A tyrosine on one of the target's helices sat where two binder loops converged, with aromatic side chains from both resting against it. The target was a bacterial TIGR03943 family putative permease subunit, possibly just one domain of it, and the binder was a 68-residue miniprotein. All structures and binding outcomes here were computed, and none was measured.

Target sequence: KKSQYLKPDTSSYFSKSAYEKEMRTAADKYLSQDSIQITNENYMEVMEAIYDYPDEFEGKTIQFTGFVYNDPSHANSQFLFRFGIIHCIADSGVYGLLTKGNTRQYENNTWITAKGKLVNHYHKELKQNLPTLEIDSFTKVDKPENPYVYRAF

Starting binder: MKKPRLYLVIERDPFGRIKRLILFEGEEAVDRFLRRLRESNRKKKRFVDDDGNEKTRKATVIDISEDQ

Predicted starting complex, target first:
């Protein structure tokens, strides 16, 4: 009974397993490191890897420069962000990590370089476990001359 | 004086994992991002699950603005 009938042509589509292999390949060089230096060039790739494999990144030391956003309504909602560009500057947004530490001593939009350990925490407002930078140390820095980071596709 | 509204966006990959947390200032910035995401879903790599169903990247938008 199985004869010719119309099926969606998905032969060119990327399978789940192919996608997962691509994600693993992109993350592997960072997963091999205990301490990861984040630069303007690798920022978006490292952030994606952390979100892709939060359990495997847990415990690693991360250092990066970004600006502080402390949510005034939720004491546990502290972030460190960079301006990022995915397609063009008109689509820019800010990309980064939740943090724990005394960043509330600074006003929002203050730039710091932070170093700390990645730990997964349940975030009540977002209702999920998320990678969070438990900050060991930070230093106030000037806004970078190039404040943007870029996503390579 | 009126402050811009702030939005936290959770971008998810086609299979439901969080890909990025993104902060946008202003509804117009979020609208542009969502339009670009839809276009990327149509024009870039396209994904399928084991049942043959197409899967796409998605975003959840959360208004986190407060009065000031």
């Amino acid at each position: 009974k199985k004869s010719q009938y119309l099926k969606p042509d998905t032969s060119s589509y990327f399978s789940k397993s192919a996608y997962e292999k691509e994600m693993r390949t992109a993350a592997d060089k960072y997963l091999s490191q205990d301490s990861i230096q984040i630069t303007n060039e690798n920022y978006m790739e490292v952030m994606e890897a952390i979100y892709d494999y939060p359990d495997e990144f847990e415990g690693k030391t991360i250092q990066f420069t970004g600006f502080v956003y402390n949510d005034p309504s939720h004491a546990n909602s502290q972030f460190l962000f960079r301006f990022g560009i995915i397609h063009c500057i008109a689509d820019s947004g800010v990309y980064g990590l939740l943090t724990k530490g005394n960043t509330r001593q600074y006003e929002n939009n203050t730039w710091i370089t932070a170093k700390g350990k990645l730990v997964n925490h349940y975030h009540k407002e977002l209702k999920q476990n998320l990678p969070t930078l438990e900050i060991d140390s930070f230093t106030k820095v000037d806004k970078p001359e190039n404040p943007y980071v870029y996503r390579a596709f | 004086m009126k402050k811009p509204r702030l939005y936290l966006v959770i971008e998810r990959d086609p299979f439901g994992r969080i890909k990025r947390l993104i902060l946008f200032e202003g509804e117009e910035a979020v609208d542009r991002f969502l339009r670009r995401l839809r276009e990327s879903n149509r024009k870039k790599k396209r994904f399928v699950d084991d049942d043959g169903n197409e899967k796409t990247r998605k975003a959840t938008v959360i208004d986190i603005s407060e009065d000031q």

That tyrosine was the target's Tyr19. Nearby, the binder's second strand paired with a target strand at Val94, and its helix faced the loop carrying target Asp91. Each round made substitutions in the binder and compared the result with the reference, the best design up to that point.

## Round 1: Arg20Asp/Arg46Lys

Binder Arg20 formed a salt bridge with target Glu48, while Arg46 held target Tyr13 and the Phe14 backbone through hydrogen bonds. Predicted binding by the variant trailed that of the starting design, which remained the reference. Asp20 put a negative charge beside Glu48, and Lys46 only grazed Tyr13. Charge repulsion was a plausible cause, though the two effects were not separated.

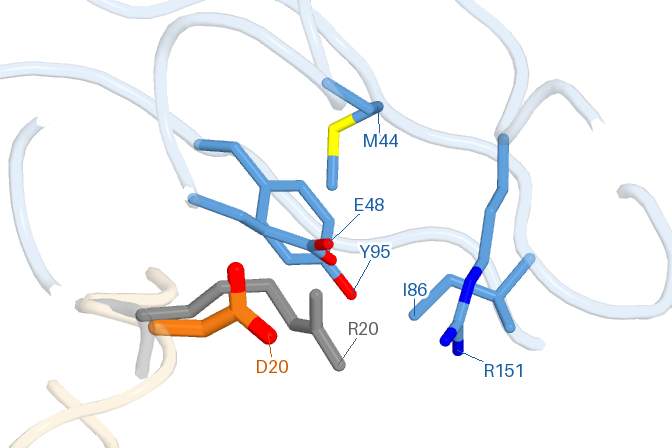
Arg20Asp near target Glu48, Tyr95 and Arg151, with the old side chain gray, the new one orange and target residues blue. In every panel, a dashed line is a polar contact in that particular model; only those that persist from model to model count as bonds in the text.

## Round 2: Lys44Gly/Lys45Arg

Binder Lys44 brushed target Phe153, and Lys45 lay against target Phe14 while pairing with Glu22. According to the structural model, the substitutions increased binding, and the variant became the reference. Arg45 kept both interactions, Gly44 made no lasting contact, and binder Val48 gained a backbone hydrogen bond to target Lys16 while leaving Thr10. Glycine's flexibility may have let the loop settle differently.

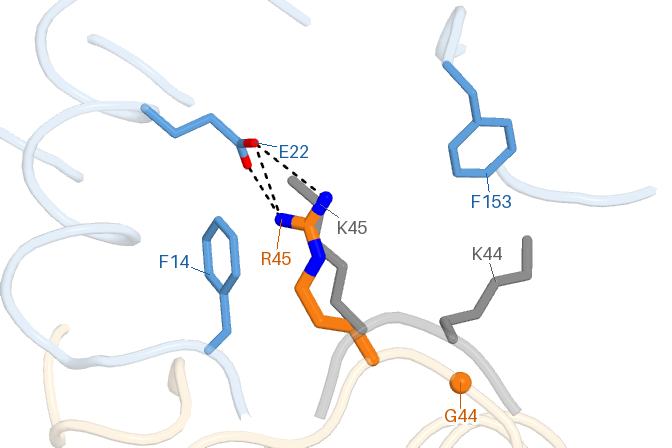
Lys44Gly/Lys45Arg with target Phe14, Glu22 and Phe153.

## Round 3: Ser40Glu/Glu66Pro

Ser40, in the binder's helix, had no stable partner, and Glu66 skimmed target Pro72 and Ser73. With these substitutions, the binder was predicted to bind more tightly, so both were carried forward. Glu40 reached far enough to hydrogen-bond with target His87, and Pro66 nestled against Pro72. Either could have helped, proline perhaps also by stiffening the tail.

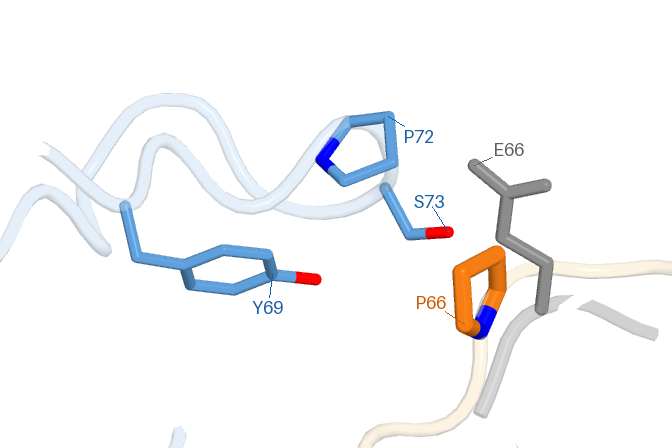
Glu66Pro with target Tyr69, Pro72 and Ser73.

## Round 4: Arg46Lys/Val48Ile

Binder Arg46 and Val48 both leaned on target Tyr13 and made backbone hydrogen bonds to Phe14, with Val48 also bonding to Lys16. Modelled binding resembled that of the reference, which was retained. Ile48 picked up target Thr10 but lost the Lys16 bond, and Lys46 did what arginine had done. This tolerance pointed toward Asp20 as the likelier liability in round 1.

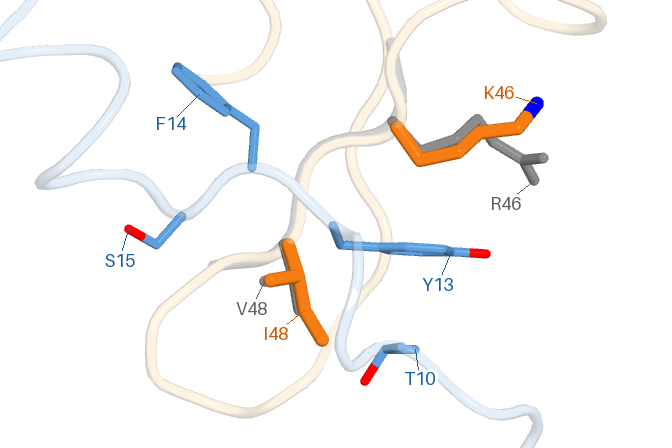
Arg46Lys/Val48Ile with target Thr10, Tyr13, Phe14 and Ser15.

## Round 5: Ile10Leu/Ile62Lys

Binder Ile10 made only glancing contact with target Gln128, as did Ile62 with target Leu126. The model indicated that the pair increased binding, and it joined the reference. Leu10 fitted against target Leu126, Gln128 and Leu130, and binder Leu21 gained a backbone hydrogen bond to target Gly96. Lys62 stayed peripheral, so leucine, which branches farther from the backbone than isoleucine, seemed the likelier contributor.

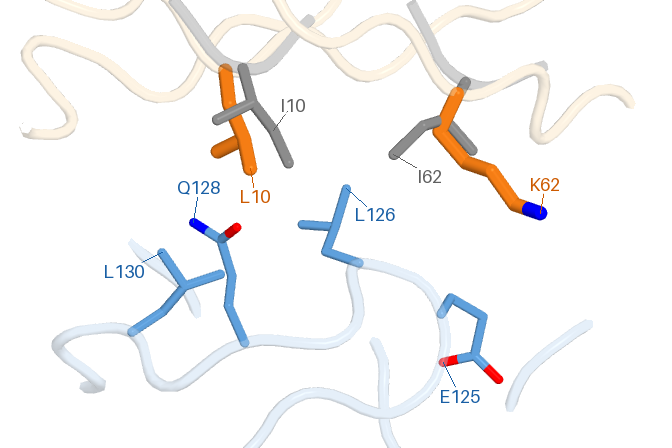
Ile10Leu/Ile62Lys with target Glu125, Leu126, Gln128 and Leu130.

## Round 6: Arg46Trp/Val48His

Binder Arg46 and Val48 fastened their loop to target Tyr13 and the backbone beyond it. With the two aromatic replacements, the binder appeared in the model to bind less tightly, and they were dropped. Trp46 still touched Tyr13, but His48 had no consistent contact, and the backbone hydrogen bonds at both positions vanished. The bulky rings probably disturbed the close approach those bonds required.

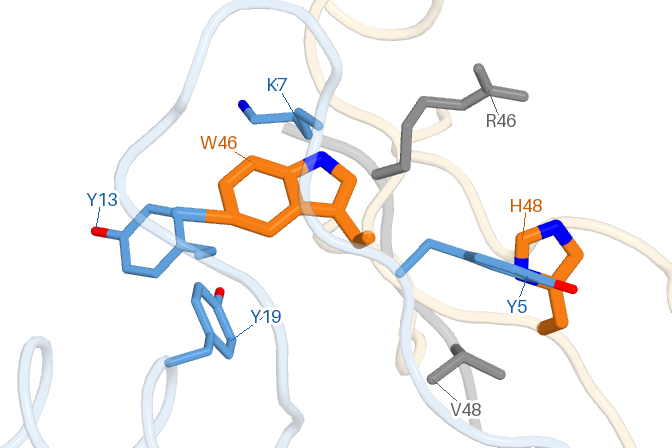
Arg46Trp/Val48His, with the old binder laid onto the new pose, near target Tyr5, Lys7, Tyr13 and Tyr19.

## Round 7: Lys19Arg/Phe24Leu

Binder Lys19 paired with target Asp52, and Phe24 covered target Gly93. Computed binding was similar to that of the reference, which stayed in place. Arg19 bridged to both Glu48 and Asp52 but approached the target's positive Arg151, while Leu24 largely withdrew from Gly93. Gains and losses may have cancelled.

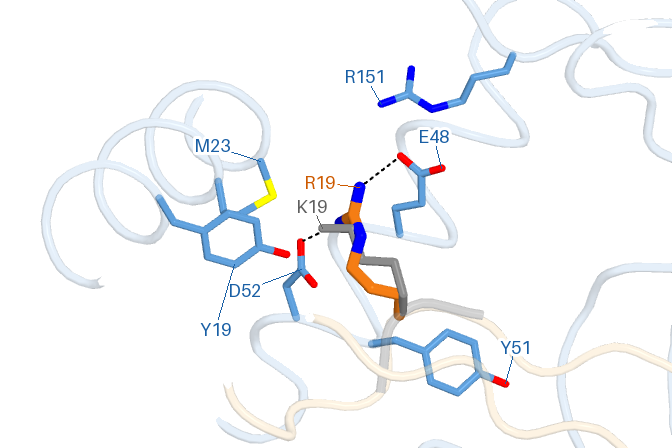
Lys19Arg with target residues including Glu48, Asp52 and Arg151.

## Round 8: Phe15Ala/Arg36Asp

Binder Phe15 rested on target Lys16 and Tyr19, and Arg36 formed a salt bridge with target Asp91. According to the model, the substitutions decreased binding, and neither was kept. Ala15 retained only Tyr19, and Asp36 touched target Ile89 instead of Asp91. Either losing the ring or bringing an acid toward an acidic loop could have been responsible.

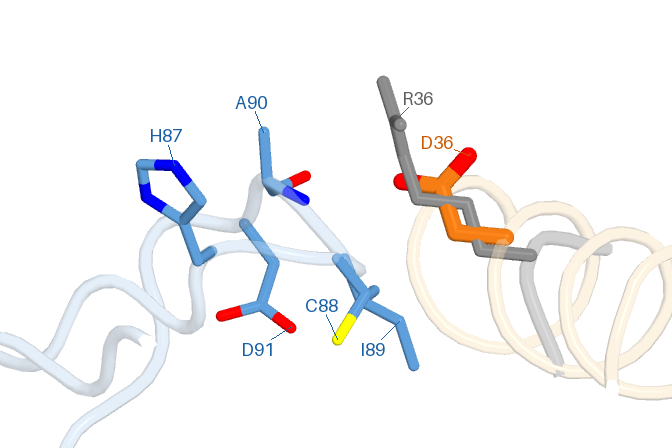
Arg36Asp with the target loop from His87 to Asp91.

## Round 9: Arg12Thr/Arg46Ala

Binder Arg12 hydrogen-bonded to target Gln128, and Arg46 lay along target Tyr13. The variant was predicted to bind less tightly and was set aside. Thr12, apparently too short, lost Gln128, and the bond from binder Leu21 to target Gly96 also disappeared. Ala46 preserved its Tyr13 contact and backbone bond, so the visible damage centred on the strands.

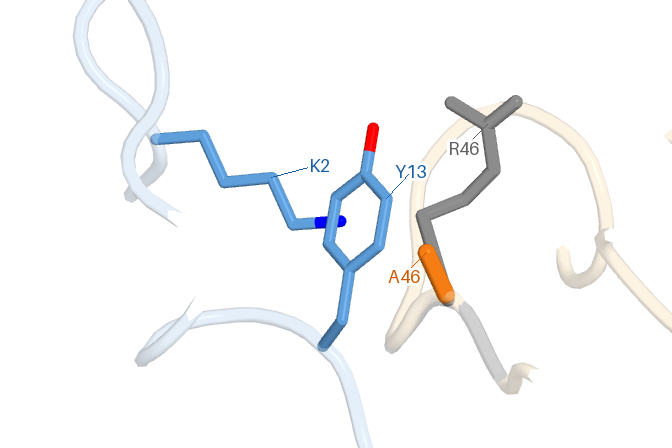
Arg46Ala with target Lys2 and Tyr13.

## Round 10: Arg32Tyr/Arg46Ala

Binder Arg32 bonded to the backbone of target Ala90 and paired with Asp91, while Arg46 contacted target Tyr13 and Phe14. Predicted binding fell short of the reference, which was unchanged. Tyr32 replaced its predecessor's polar bonds with simple packing, a likely cost. Ala46 again kept its contacts, but its presence in both this round and the previous one meant it could not be cleared.

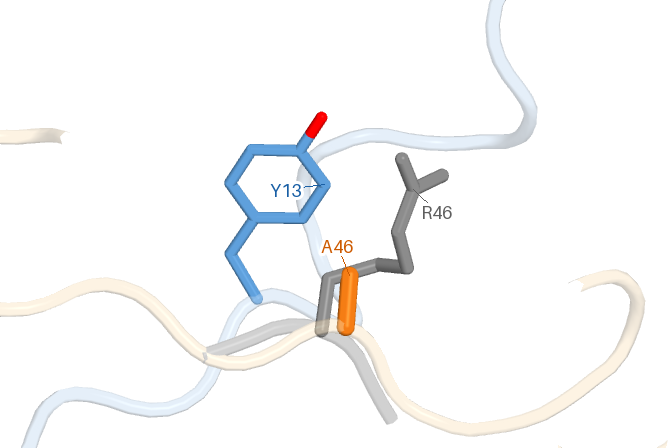
Arg46Ala beside target Tyr13.

## Round 11: Leu23Phe/Phe47Leu

Binder Leu23 sat among target Tyr69, Phe81 and Val94, and Phe47 lay against target Phe14 and Tyr19. In the model, these substitutions decreased binding sharply, and they were discarded. Both new residues kept the same partners, so the contacts did not explain the drop. Crowding by Phe23 or a looser fit by Leu47 remained possible.

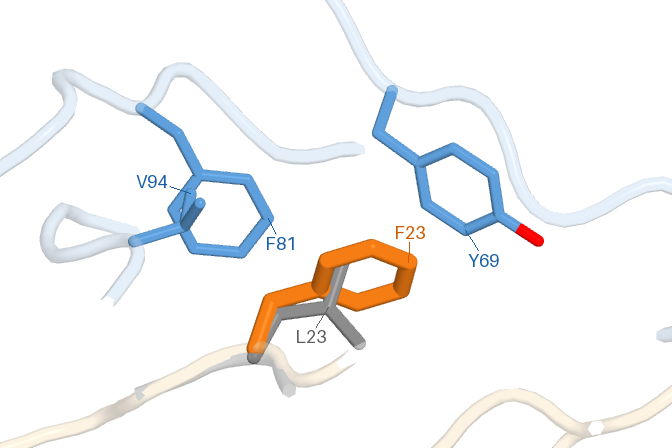
Leu23Phe with target Tyr69, Phe81 and Val94.

## Round 12: Arg20Gln/Asp51Glu

Binder Arg20 touched target Ile86 and Tyr95 and paired with Glu48, close to Arg151; binder Asp51 grazed target Lys7. The variant was expected to bind just as tightly, so the reference stood. Gln20 gave up the salt bridge but escaped the like charge, and binder Glu11 paired with Arg151. Glu51 remained marginal. Position 20 thus seemed to accept a neutral side chain more readily than an acidic one.

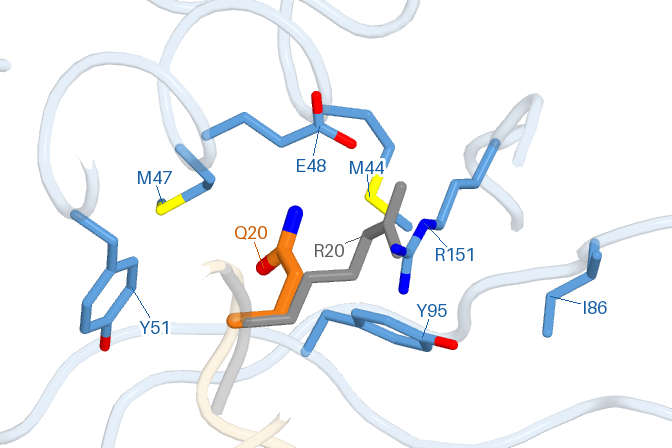
Arg20Gln with target residues including Glu48, Ile86, Tyr95 and Arg151.

## Round 13: Arg36Lys/Phe47His

Binder Arg36 paired with target Asp91, and Phe47 spanned target Phe14 and Tyr19. Computed binding was comparable to that of the reference, and the substitutions were not adopted. Lys36 shifted to target Ile89, and His47 kept only Phe14, while binder Pro14 met Tyr19. Neither lost interaction appeared essential, which cast more suspicion on Phe23 in round 11, although histidine, unlike leucine, preserved a flat ring.

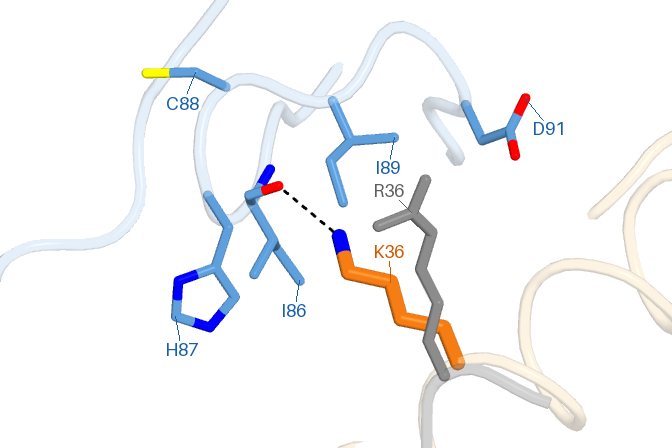
Arg36Lys with target residues including Ile89 and Asp91.

## Round 14: Arg36Lys/Glu40Ser

Binder Arg36 engaged target Asp91, and Glu40 hydrogen-bonded to target His87. The model suggested that the substitutions left binding essentially unaffected, and the reference was kept. Lys36 maintained the salt bridge this time, whereas Ser40 lost His87. That bond therefore looked dispensable, hinting that Pro66 had mattered more in round 3.

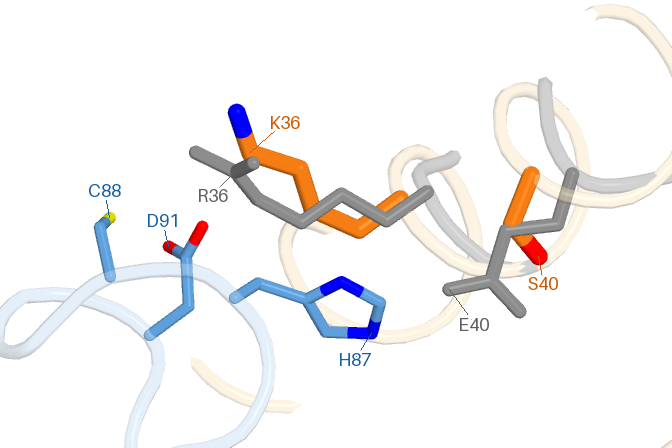
Arg36Lys/Glu40Ser with target His87, Cys88 and Asp91.

## Round 15: Leu21Phe/Arg32Lys

Binder Leu21 sat against target Tyr51, Phe79 and Leu97 and bonded to the Gly96 backbone, while Arg32 held target Ala90 and Asp91. With this pair, the binder was predicted to bind far less tightly, and it was rejected. Phe21 reached target Phe81 and Leu126 but lost Leu97 and the backbone bond, and Lys32 lost both polar interactions. An oversized ring may have pried the strands apart, compounding the loss at the helix.

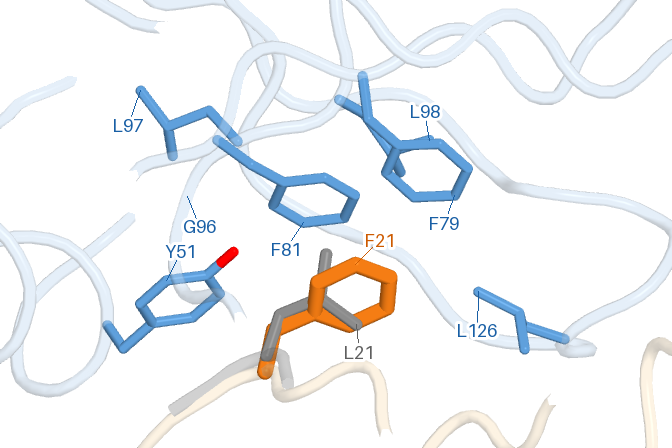
Leu21Phe with target residues including Tyr51, Phe79, Gly96 and Leu97.

## Round 16: Arg45Ser/Glu54Tyr

Binder Arg45 lay on target Phe14 and paired with Glu22, and Glu54 touched target Tyr13. Modelled binding lagged behind that of the reference, which was retained. Both positions kept their aromatic neighbours, but Ser45 could not form the salt bridge that lysine and arginine had each supplied, the most evident explanation.

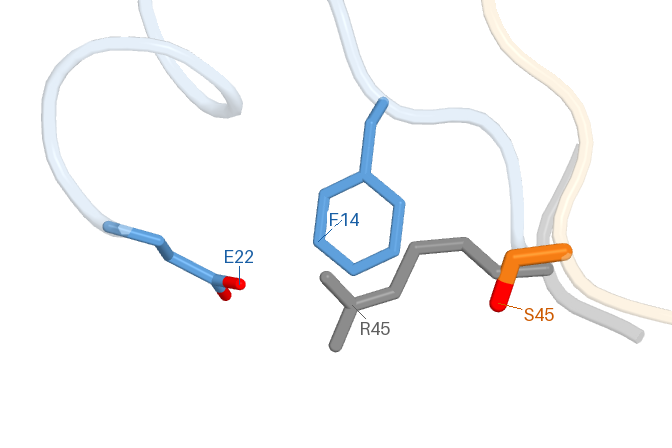
Arg45Ser with target Phe14 and Glu22.

## Round 17: Leu10Ile/Asn53Phe

Binder Leu10 contacted target Leu126, Gln128 and Leu130, while Asn53 had no regular partner. According to the model, the substitutions decreased binding, and they were not kept. Ile10 held only Leu126, the bond from binder Leu21 to target Gly96 was lost, and Phe53 merely brushed target Lys7. This partial reversal of round 5 supported a preference for leucine, without isolating it.

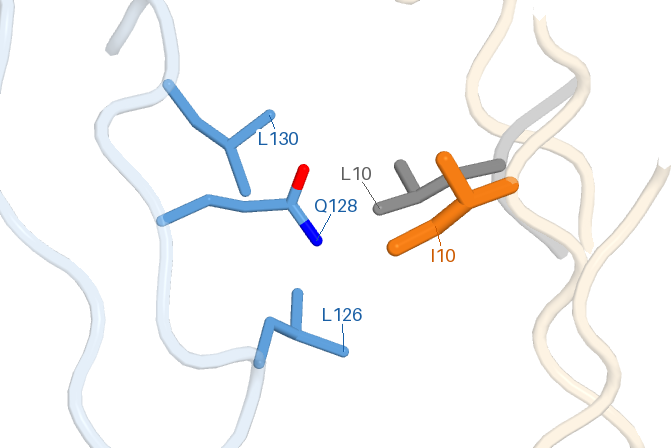
Leu10Ile with target Leu126, Gln128 and Leu130.

## What the predictions favor

The best design was the one from round 5, carrying Ile10Leu/Ser40Glu/Lys44Gly/Lys45Arg/Ile62Lys/Glu66Pro. Its interface was modelled with confidence, and it was predicted to bind far better than the starting design.

Final binder: MKKPRLYLVLERDPFGRIKRLILFEGEEAVDRFLRRLREENRKGRRFVDDDGNEKTRKATVKDISPDQ

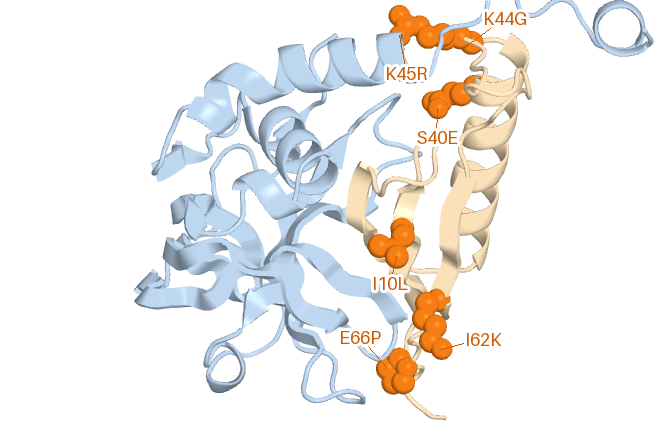
The whole final complex, with the target pale blue, the binder pale orange and side chains differing from the start as orange spheres.

Because substitutions came in pairs, individual preferences remained inferences. The predictions favored leucines at binder positions 10, 21 and 23, fitting the target's hydrophobic surface and supporting strand pairing at target Val94 and Gly96. They also favored a compact aliphatic residue at binder position 48, where the loop bonded to the backbone of target Phe14, and rings at binder positions 15 and 47 around target Tyr19 and Phe14.

At the edges, the preferred designs had arginine at binder position 32 for target Ala90 and Asp91, arginine at 12 for target Gln128, and positive residues at 19 and 45 for target Asp52 and Glu22. Long basic side chains suited binder positions 36 and 46, and Gly44 and Pro66 each accompanied a predicted gain. The models argued against acids at binder positions 20 and 36, bulky rings at 46 and 48 and, most strongly, the pairs that put phenylalanine at 21 or 23.